Tuning an antibody Fv against a bacterial deaminase-reductase domain protein

The target is a gammaproteobacterial protein containing a bifunctional deaminase-reductase C-terminal domain. All structures and binding effects here, however plausible, are predictions rather than measurements.

Target sequence: MFGLGKQRLSLSTKECELIDNQISEVLHNVMARLISGDFLVAGGTSVLIKKYEIDSRPLIISICDDGVVDIAGQEKNVESISSLLRKNQ

Starting Fv: VH: QVHLQQSGAELLRPGTSVKMSCKASGYTFTDYYIGWTKQRPGHGLEWIGDIDPEKGDTNYNEKFKGKATLTADKSSSTAYMQFSSLTSEDSAIYYCARRDGNDRYISPTGYWGQGTSVTVSS VL: DIILTQDELSNPVTSGESVSISCRSSKSVVNSLGLDVLNWFLQRPGQSPQLLIYLALFRLSGVSDRFSGSGSGTDFTLEISRVKAEDVGVYYCQQTAGNVRTFGGGTKLEIK

Computed backbone of the complex, before any changes:
Amino acid sequence: MFGLGKQRLSLSTKECELIDNQISEVLHNVMARLISGDFLVAGGTSVLIKKYEIDSRPLIISICDDGVVDIAGQEKNVESISSLLRKNQ
Amino acid sequence: QVHLQQSGAELLRPGTSVKMSCKASGYTFTDYYIGWTKQRPGHGLEWIGDIDPEKGDTNYNEKFKGKATLTADKSSSTAYMQFSSLTSEDSAIYYCARRDGNDRYISPTGYWGQGTSVTVSS
Amino acid sequence: DIILTQDELSNPVTSGESVSISCRSSKSVVNSLGLDVLNWFLQRPGQSPQLLIYLALFRLSGVSDRFSGSGSGTDFTLEISRVKAEDVGVYYCQQTAGNVRTFGGGTKLEIK
């Protein structure tokens, strides 16, 4: 078991709400638990931040209003969730 | 094209006061806080405080309470910082920055002015 | 106040190399939402600081993918791959978890 992983994704839709819905559905199906969510503005860019828990480990998802998605967490979980998100487009 | 234009360099005597300005353009001035940061050579960056230009509410680093006064003028889209009782320790570059986010978030500061150099000479 | 400590780099860096910059905090920078509120800035010579990384992990839109933030709690790292001349400057970490925003002392990056 190794350190934290990070991946950046480009999904088929660029609408933040639709991206959030797709991610929420995938994470629900793998029994991830939503811990917190918040909205912030960084450098003029609106960002939705959500923190989940999978296998007692944190997974953090950042959705920018330009449609860019970043996923950070335990390397194994980041790899598996990223794969699932790409397939479910 | 968010832009923060700060007033020019100041050369001042100890015991006097200075008021510097930060004029905002390219966005709705009252939607974002303005923060102020001090930079002295060898001392890095030191946060002074923030102001909500809509309500005039301020939040200060305790170190600067009574020293710094933050104000904002909605009609000119300009924030101000006044320092009183100047000493050589106040010689620094002072930056204003737009605080991204609302007052309920601790958001990073994304847009900075070019800085105002203040020199206090005895 | 939360004190942030940044180590100095031992030597100037060769262009094209990778470098790691550390930031340690005296207290956890985790906020009430469970997020590490630790940001990274670059101040290039003669310029104001610019935001690179927010929430310890995420690059600001438009920032090169050569920059990567990592860490949690009290120990944080900024990694810069394939260092270029434009990366020269002072790197600051900043926390906004406490009532008083504080910065680290800065880490100067130089290229030989």

Residues are numbered sequentially along each chain; HC and LC denote the antibody's heavy and light chains.

The starting design sits mainly against the target's strands. The third HC loop follows target residues Asp38 to Gly44, with HC Tyr32 alongside. LC Leu35, Tyr54, Leu55 and Phe58 cover a largely nonpolar surface that includes target Leu40, Val47, Ile49 and Ile60. Around it, the LC hydrogen-bonds to target Lys6, Ser36, Lys51, Ser62 and Asp66. Each mutant is compared with the working design, the best so far, which begins as this Fv.

1. HC Lys55→Asp with LC Phe58→Leu is predicted to destabilize the complex. HC Lys55 has no lasting target contact, whereas LC Phe58 lies against target Ile60, Ser62, Asp70 and Ala72. A smaller leucine may cover that patch less well, but the mutant cannot be placed reliably enough to tell.

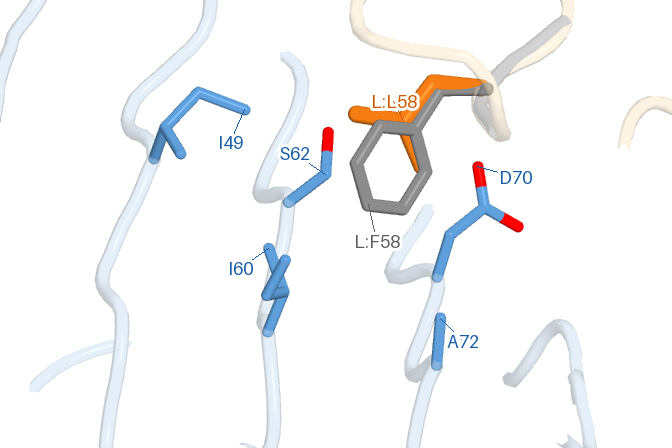
LC Phe58→Leu overlaid on the earlier pose near target Ile60, Ser62 and Ala72, with the old side chain gray, the new one orange and target residues blue. Each close-up shows one of several predicted models, with close polar atoms joined by dashes; some don't hold up in repeat predictions, and the text doesn't count them.

2. Combining HC Gly110→Asn and LC Leu55→Arg destabilizes the modelled complex. HC Gly110 grazes target Gly43, and LC Leu55 rests on target Leu40 and Ile49. The new pose is uncertain, though burying a charge among those hydrocarbon side chains would plausibly be costly.

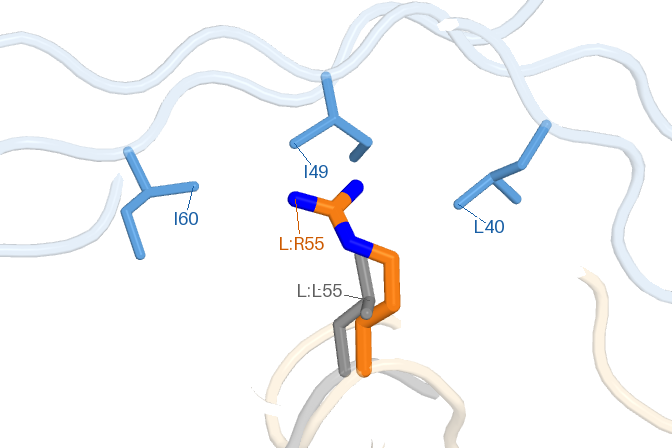
LC Leu55→Arg overlaid on the earlier pose beside target Leu40, Ile49 and Ile60.

3. For HC Asp100→Tyr with LC Phe58→Leu, the prediction is a less stable complex. HC Asp100 touches target Val41 and Ala42 and hydrogen-bonds to the target Gly43 backbone, where a bulky ring might not fit. No dependable pose emerges. Both mutants carrying LC Leu58 lose ground, suggesting that the phenylalanine matters, although neither isolates it.

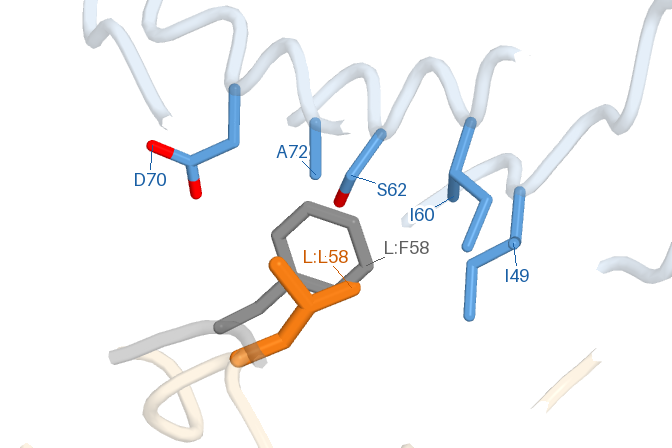
LC Phe58→Leu among target Ile49, Ile60, Ser62, Asp70 and Ala72.

4. HC Tyr32→Phe with HC Pro108→Val is predicted to stabilize the complex. HC Phe32 keeps the contact with target Val41, while HC Val108 loses the proline's contact with target Ala42. The gains lie elsewhere: HC Gly101 forms a backbone hydrogen bond with target Val41, and HC Asn102 bonds to target Asp38 and the Phe39 backbone. Removing the rigid proline may let the loop resettle, though either mutation could be responsible. This becomes the working design.

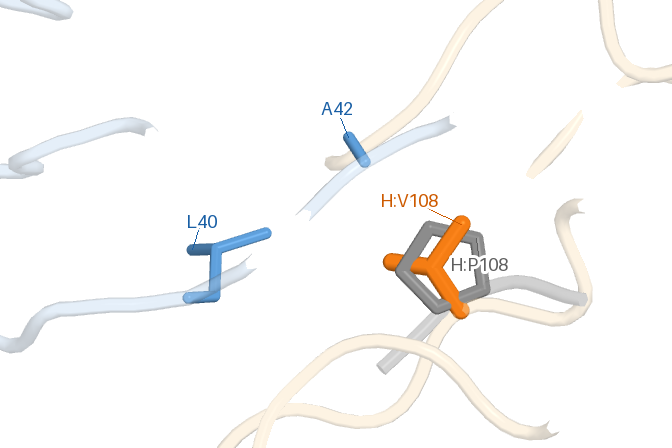
HC Pro108→Val near target Leu40 and Ala42.

5. Pairing HC Phe32→Tyr with HC Asn102→Gly lowers the complex's predicted stability. The restored tyrosine only brushes target Val41. HC Gly102 still reaches the target Phe39 backbone through its own backbone, but the hydrogen bond to target Asp38 disappears. Either loss could contribute.

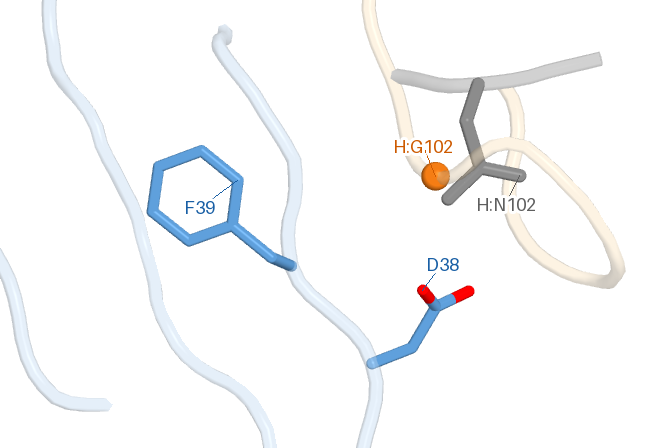
HC Asn102→Gly beside target Asp38 and Phe39.

6. HC Asp100→Ile with HC Asn102→Tyr is expected to destabilize the complex greatly. The original residues hydrogen-bond to target Asp38 and the backbone of target Phe39 and Gly43. The mutant's placement is unresolved, but isoleucine has no side-chain group for such bonds, and tyrosine may crowd the strand.

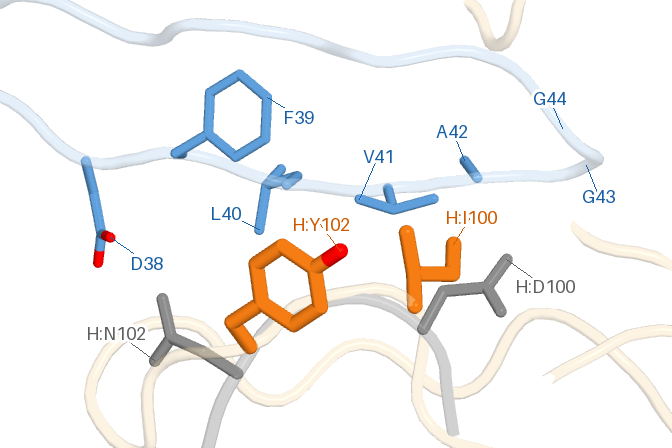
HC Asp100→Ile and Asn102→Tyr along target Asp38 to Gly44.

7. With HC Tyr105→Phe and LC Tyr54→Trp, the complex is predicted to be much less stable. HC Tyr105 only skims target Asp38, while the framework residue LC Tyr54 lies against target Ala42. Tryptophan may be too wide there, an inference that the unreliable pose cannot confirm.

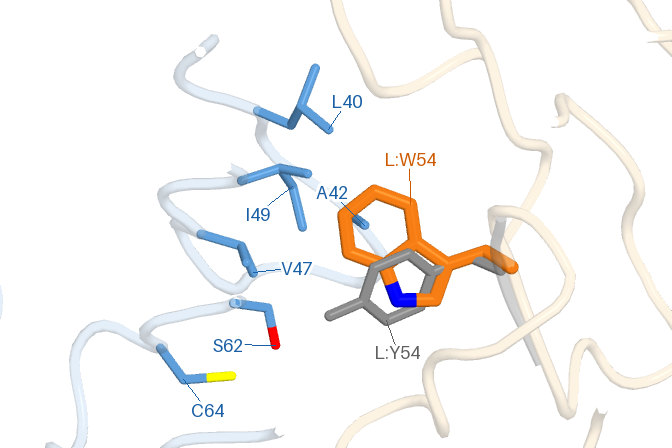
LC Tyr54→Trp near target Leu40, Ala42, Val47 and Ser62.

8. HC Tyr105→Ala plus LC Leu57→Asn sharply destabilizes the computed complex and leaves its pose uncertain. Beforehand, HC Tyr105 has only slight contact with target Asp38, and LC Leu57 bonds to target Lys6 through its backbone, as asparagine could too. These contacts do not explain so large a loss.

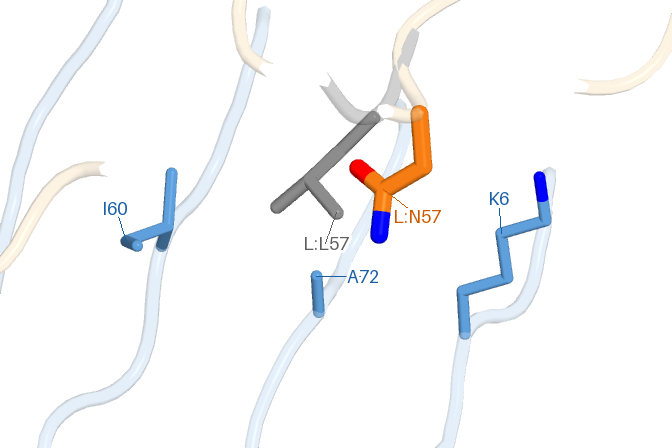
LC Leu57→Asn near target Lys6, Ile60 and Ala72.

9. HC Asn102→Lys with LC Leu35→Phe is predicted to stabilize the complex greatly. LC Phe35 keeps the leucine's contacts with target Ile49 and Ile60 and extends to target Lys50 and Lys51, whose hydrocarbon stems can accommodate a ring. HC Val108 also meets target Ala42. Meanwhile, HC Lys102 gives up the asparagine's bonds to target Asp38 and Phe39, and HC Gly101 loses its bond to target Val41. Broader packing may outweigh those losses, though the lysine could also help through longer-range attraction to target Asp38. Both mutations enter the working design.

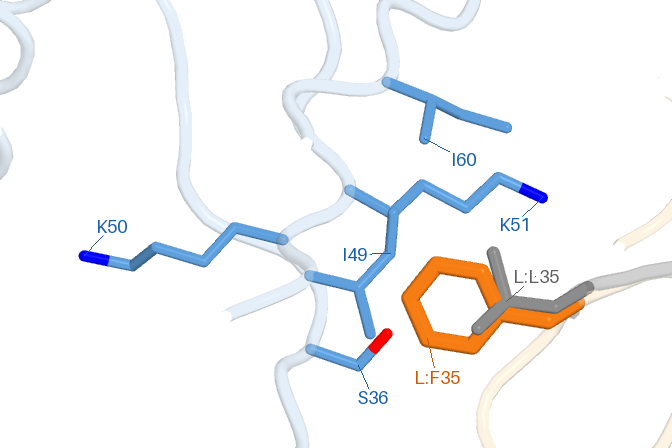
LC Leu35→Phe beside target Ile49, Lys50, Lys51 and Ile60.

10. For HC Tyr105→Trp with LC Phe35→His, a large destabilization is predicted. HC Tyr105 now makes a backbone hydrogen bond to target Asp38, and LC Phe35 covers the patch around target Ile49. No trustworthy pose results, but polar histidine may suit that patch less than leucine or phenylalanine, and tryptophan could disturb the HC loop.

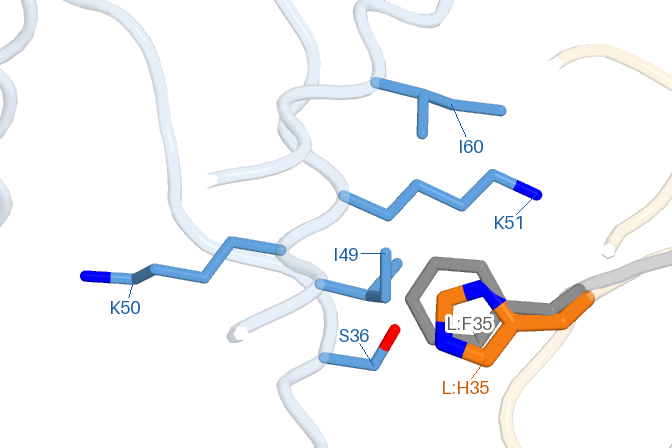
LC Phe35→His beside target Ile49, Lys50, Lys51 and Ile60.

11. HC Arg104→Asn with LC Leu57→Arg is expected to leave the complex far less stable. HC Arg104 lies against target Asp38, an opposite charge. LC Leu57 has its backbone bonded to target Lys6, near which an arginine might be repelled. Losing one attraction and adding a repulsion is a possible explanation, but the mutant's position is unclear.

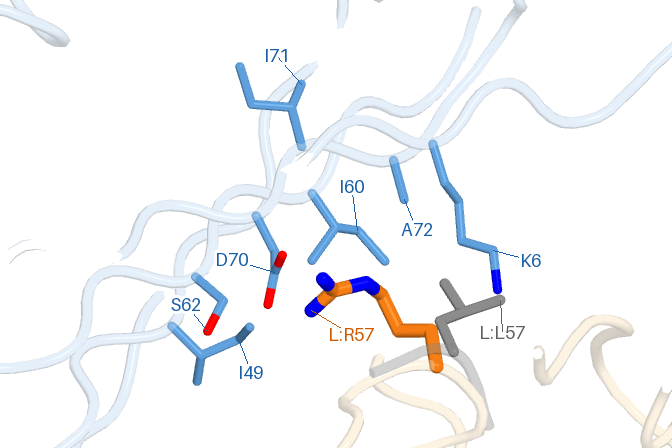
LC Leu57→Arg overlaid on the earlier pose near target Lys6, Ile60 and Asp70.

12. HC Ile106→Leu with HC Tyr111→Gln leaves predicted stability essentially unchanged. HC Leu106 touches target Asp38 and Leu40 just as isoleucine does. HC Gln111 loses the tyrosine's packing and hydrogen bonds at target Gly43 and Gly44, while LC Leu55 gains contact with target Leu40. The tyrosine's contacts may be dispensable, or their loss offset. The working design is kept.

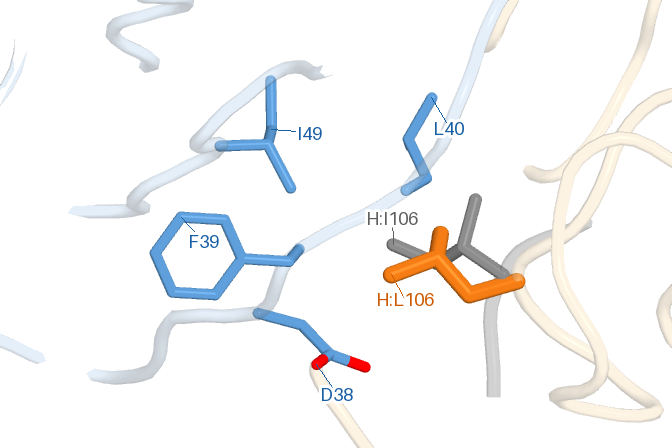
HC Ile106→Leu near target Asp38 and Leu40.

13. Together, LC Gly34→Gln and LC Leu60→Pro are predicted to stabilize the complex. LC Gln34 preserves the backbone hydrogen bond to target Lys51 and adds packing against it, which glycine lacks the side chain for. LC Pro60 keeps target Ala42 but releases target Gly43. Nearby, LC Leu51 gains contact with target Ala42, and HC Tyr111 loses its bond to target Gly44. The added packing may account for the gain, and both mutations are carried forward.

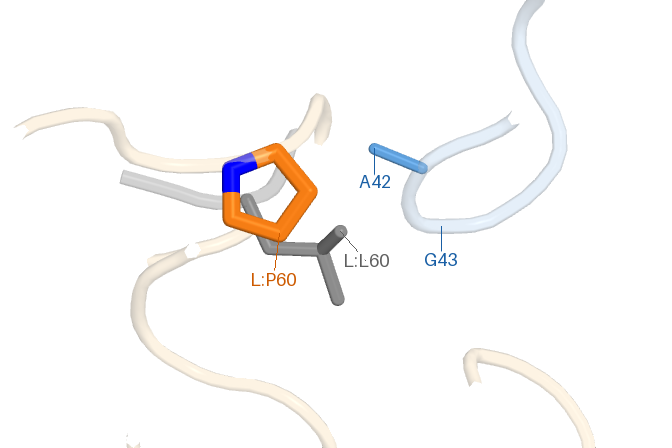
LC Leu60→Pro beside target Ala42 and Gly43.

14. HC Asp103→Ser with LC Gln34→Gly destabilizes the predicted complex. HC Ser103 gains a hydrogen bond to target Asp38, where the aspartate has no persistent contact. LC Gly34 retains the backbone bond to target Lys51 but loses the packing. This fits a useful role for glutamine, without ruling out a cost from serine.

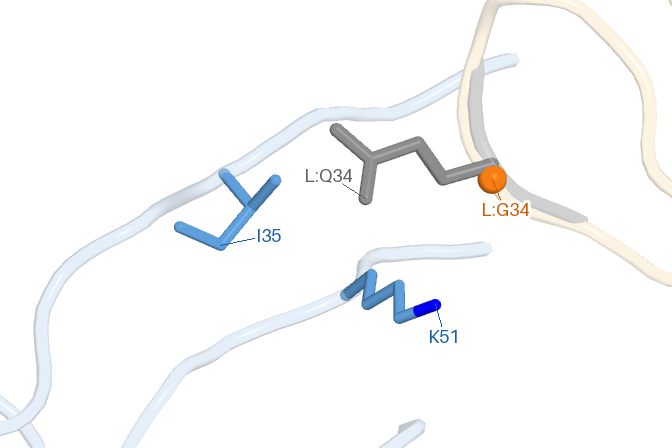
LC Gln34→Gly near target Ile35 and Lys51.

15. LC Leu33→Phe with LC Phe35→Asn is predicted to destabilize the complex severely. LC Leu33 rests against target Ser36 and Asp38, with a backbone bond to the former, and LC Phe35 spans target Ile49 to Lys51. The mutant cannot be positioned with confidence. Like histidine, asparagine may be too polar at LC position 35, though the bulkier LC Phe33 could also interfere.

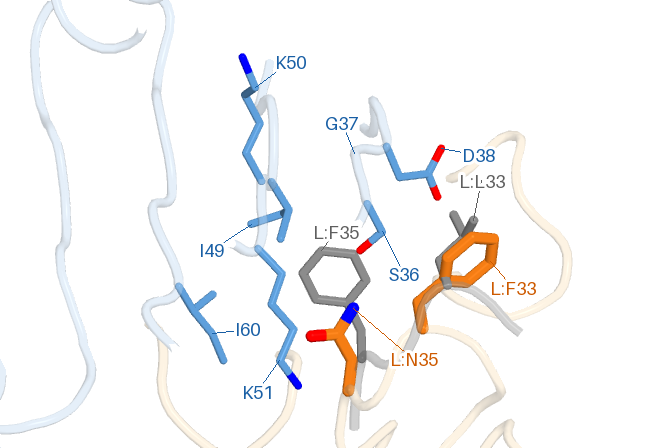
LC Leu33→Phe and Phe35→Asn near target Ser36, Asp38, Ile49 and Lys51.

16. HC Arg104→Pro with LC Ala97→Asp has no appreciable effect on predicted stability. Proline loses the arginine's packing and hydrogen bond at target Phe39, and LC position 97 makes no steady contact either way. HC Val108 and LC Leu51 release target Leu40 and Ala42, respectively, but HC Asp100 gains a backbone bond to target Val41, perhaps compensating. Arginine therefore seems replaceable, so its removal is a doubtful explanation for mutant 11. The working design stays.

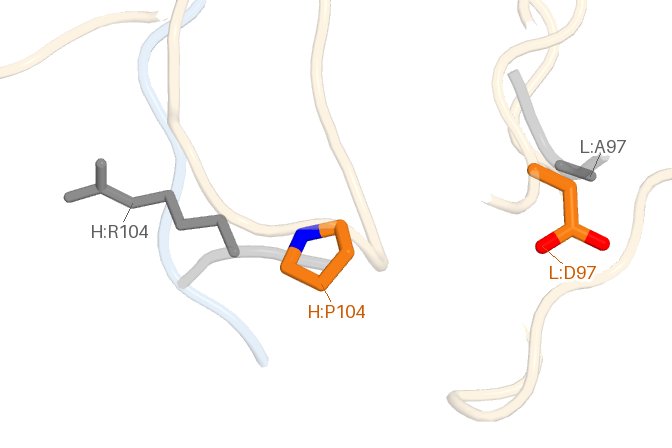
HC Arg104→Pro and LC Ala97→Asp, with the old binder overlaid on the new pose and no target residue close enough to draw.

17. HC Phe32→Tyr with HC Asp103→Ser is predicted to destabilize the complex. Either ring at HC position 32 only grazes target Val41, and HC Ser103 again bonds to target Asp38. The contacts do not explain the loss, but they show that an extra hydrogen bond need not improve a prediction.

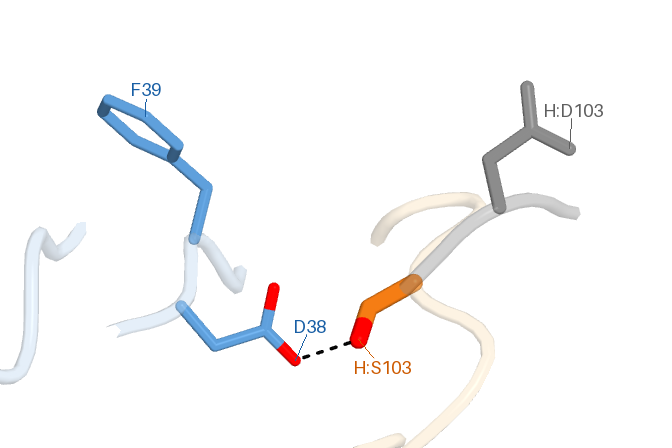
HC Asp103→Ser beside target Asp38 and Phe39.

The best design overall is mutant 13, carrying HC Tyr32→Phe, Asn102→Lys and Pro108→Val and LC Gly34→Gln, Leu35→Phe and Leu60→Pro. Its interface is modelled with confidence, and its complex is predicted to be far more stable than the starting one.

Final Fv: VH: QVHLQQSGAELLRPGTSVKMSCKASGYTFTDFYIGWTKQRPGHGLEWIGDIDPEKGDTNYNEKFKGKATLTADKSSSTAYMQFSSLTSEDSAIYYCARRDGKDRYISVTGYWGQGTSVTVSS VL: DIILTQDELSNPVTSGESVSISCRSSKSVVNSLQFDVLNWFLQRPGQSPQLLIYLALFRPSGVSDRFSGSGSGTDFTLEISRVKAEDVGVYYCQQTAGNVRTFGGGTKLEIK

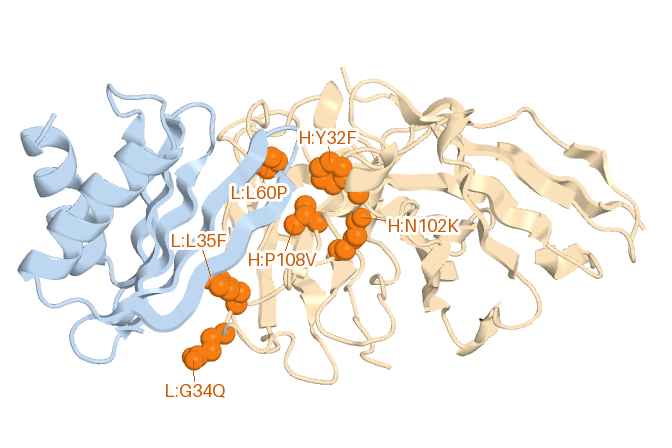
The final complex, with the target pale blue, the binder pale orange and side chains that differ from the start as orange spheres.

For this target, the predictions favor nonpolar cover across its strands, edged with hydrogen bonds. Because the mutations come in pairs, individual preferences remain inferences. On the LC, they favor Phe35 over target Ile49 to Lys51, Gln34 against target Lys51, Leu55 on target Ile49, Phe58 across target Ile60 and Ala72, and Tyr54 and Pro60 by target Ala42. The LC bonds to target Lys6, Ser36, Lys51, Ser62 and Asp66 appear in both the starting and final designs.

On the HC, they favor Phe32 and a third loop that follows target Asp38 to Val41, with small, polar Asp100, a backbone bond from Tyr105 and nonpolar Val108 against target Leu40. HC positions 104, 106 and 111 appear more tolerant. The predictions argue against polar or charged residues at LC 35, 55 and 57, a smaller side chain at LC 58, a wider ring at LC 54, bulky hydrophobic residues at HC 100, and replacing HC Tyr105.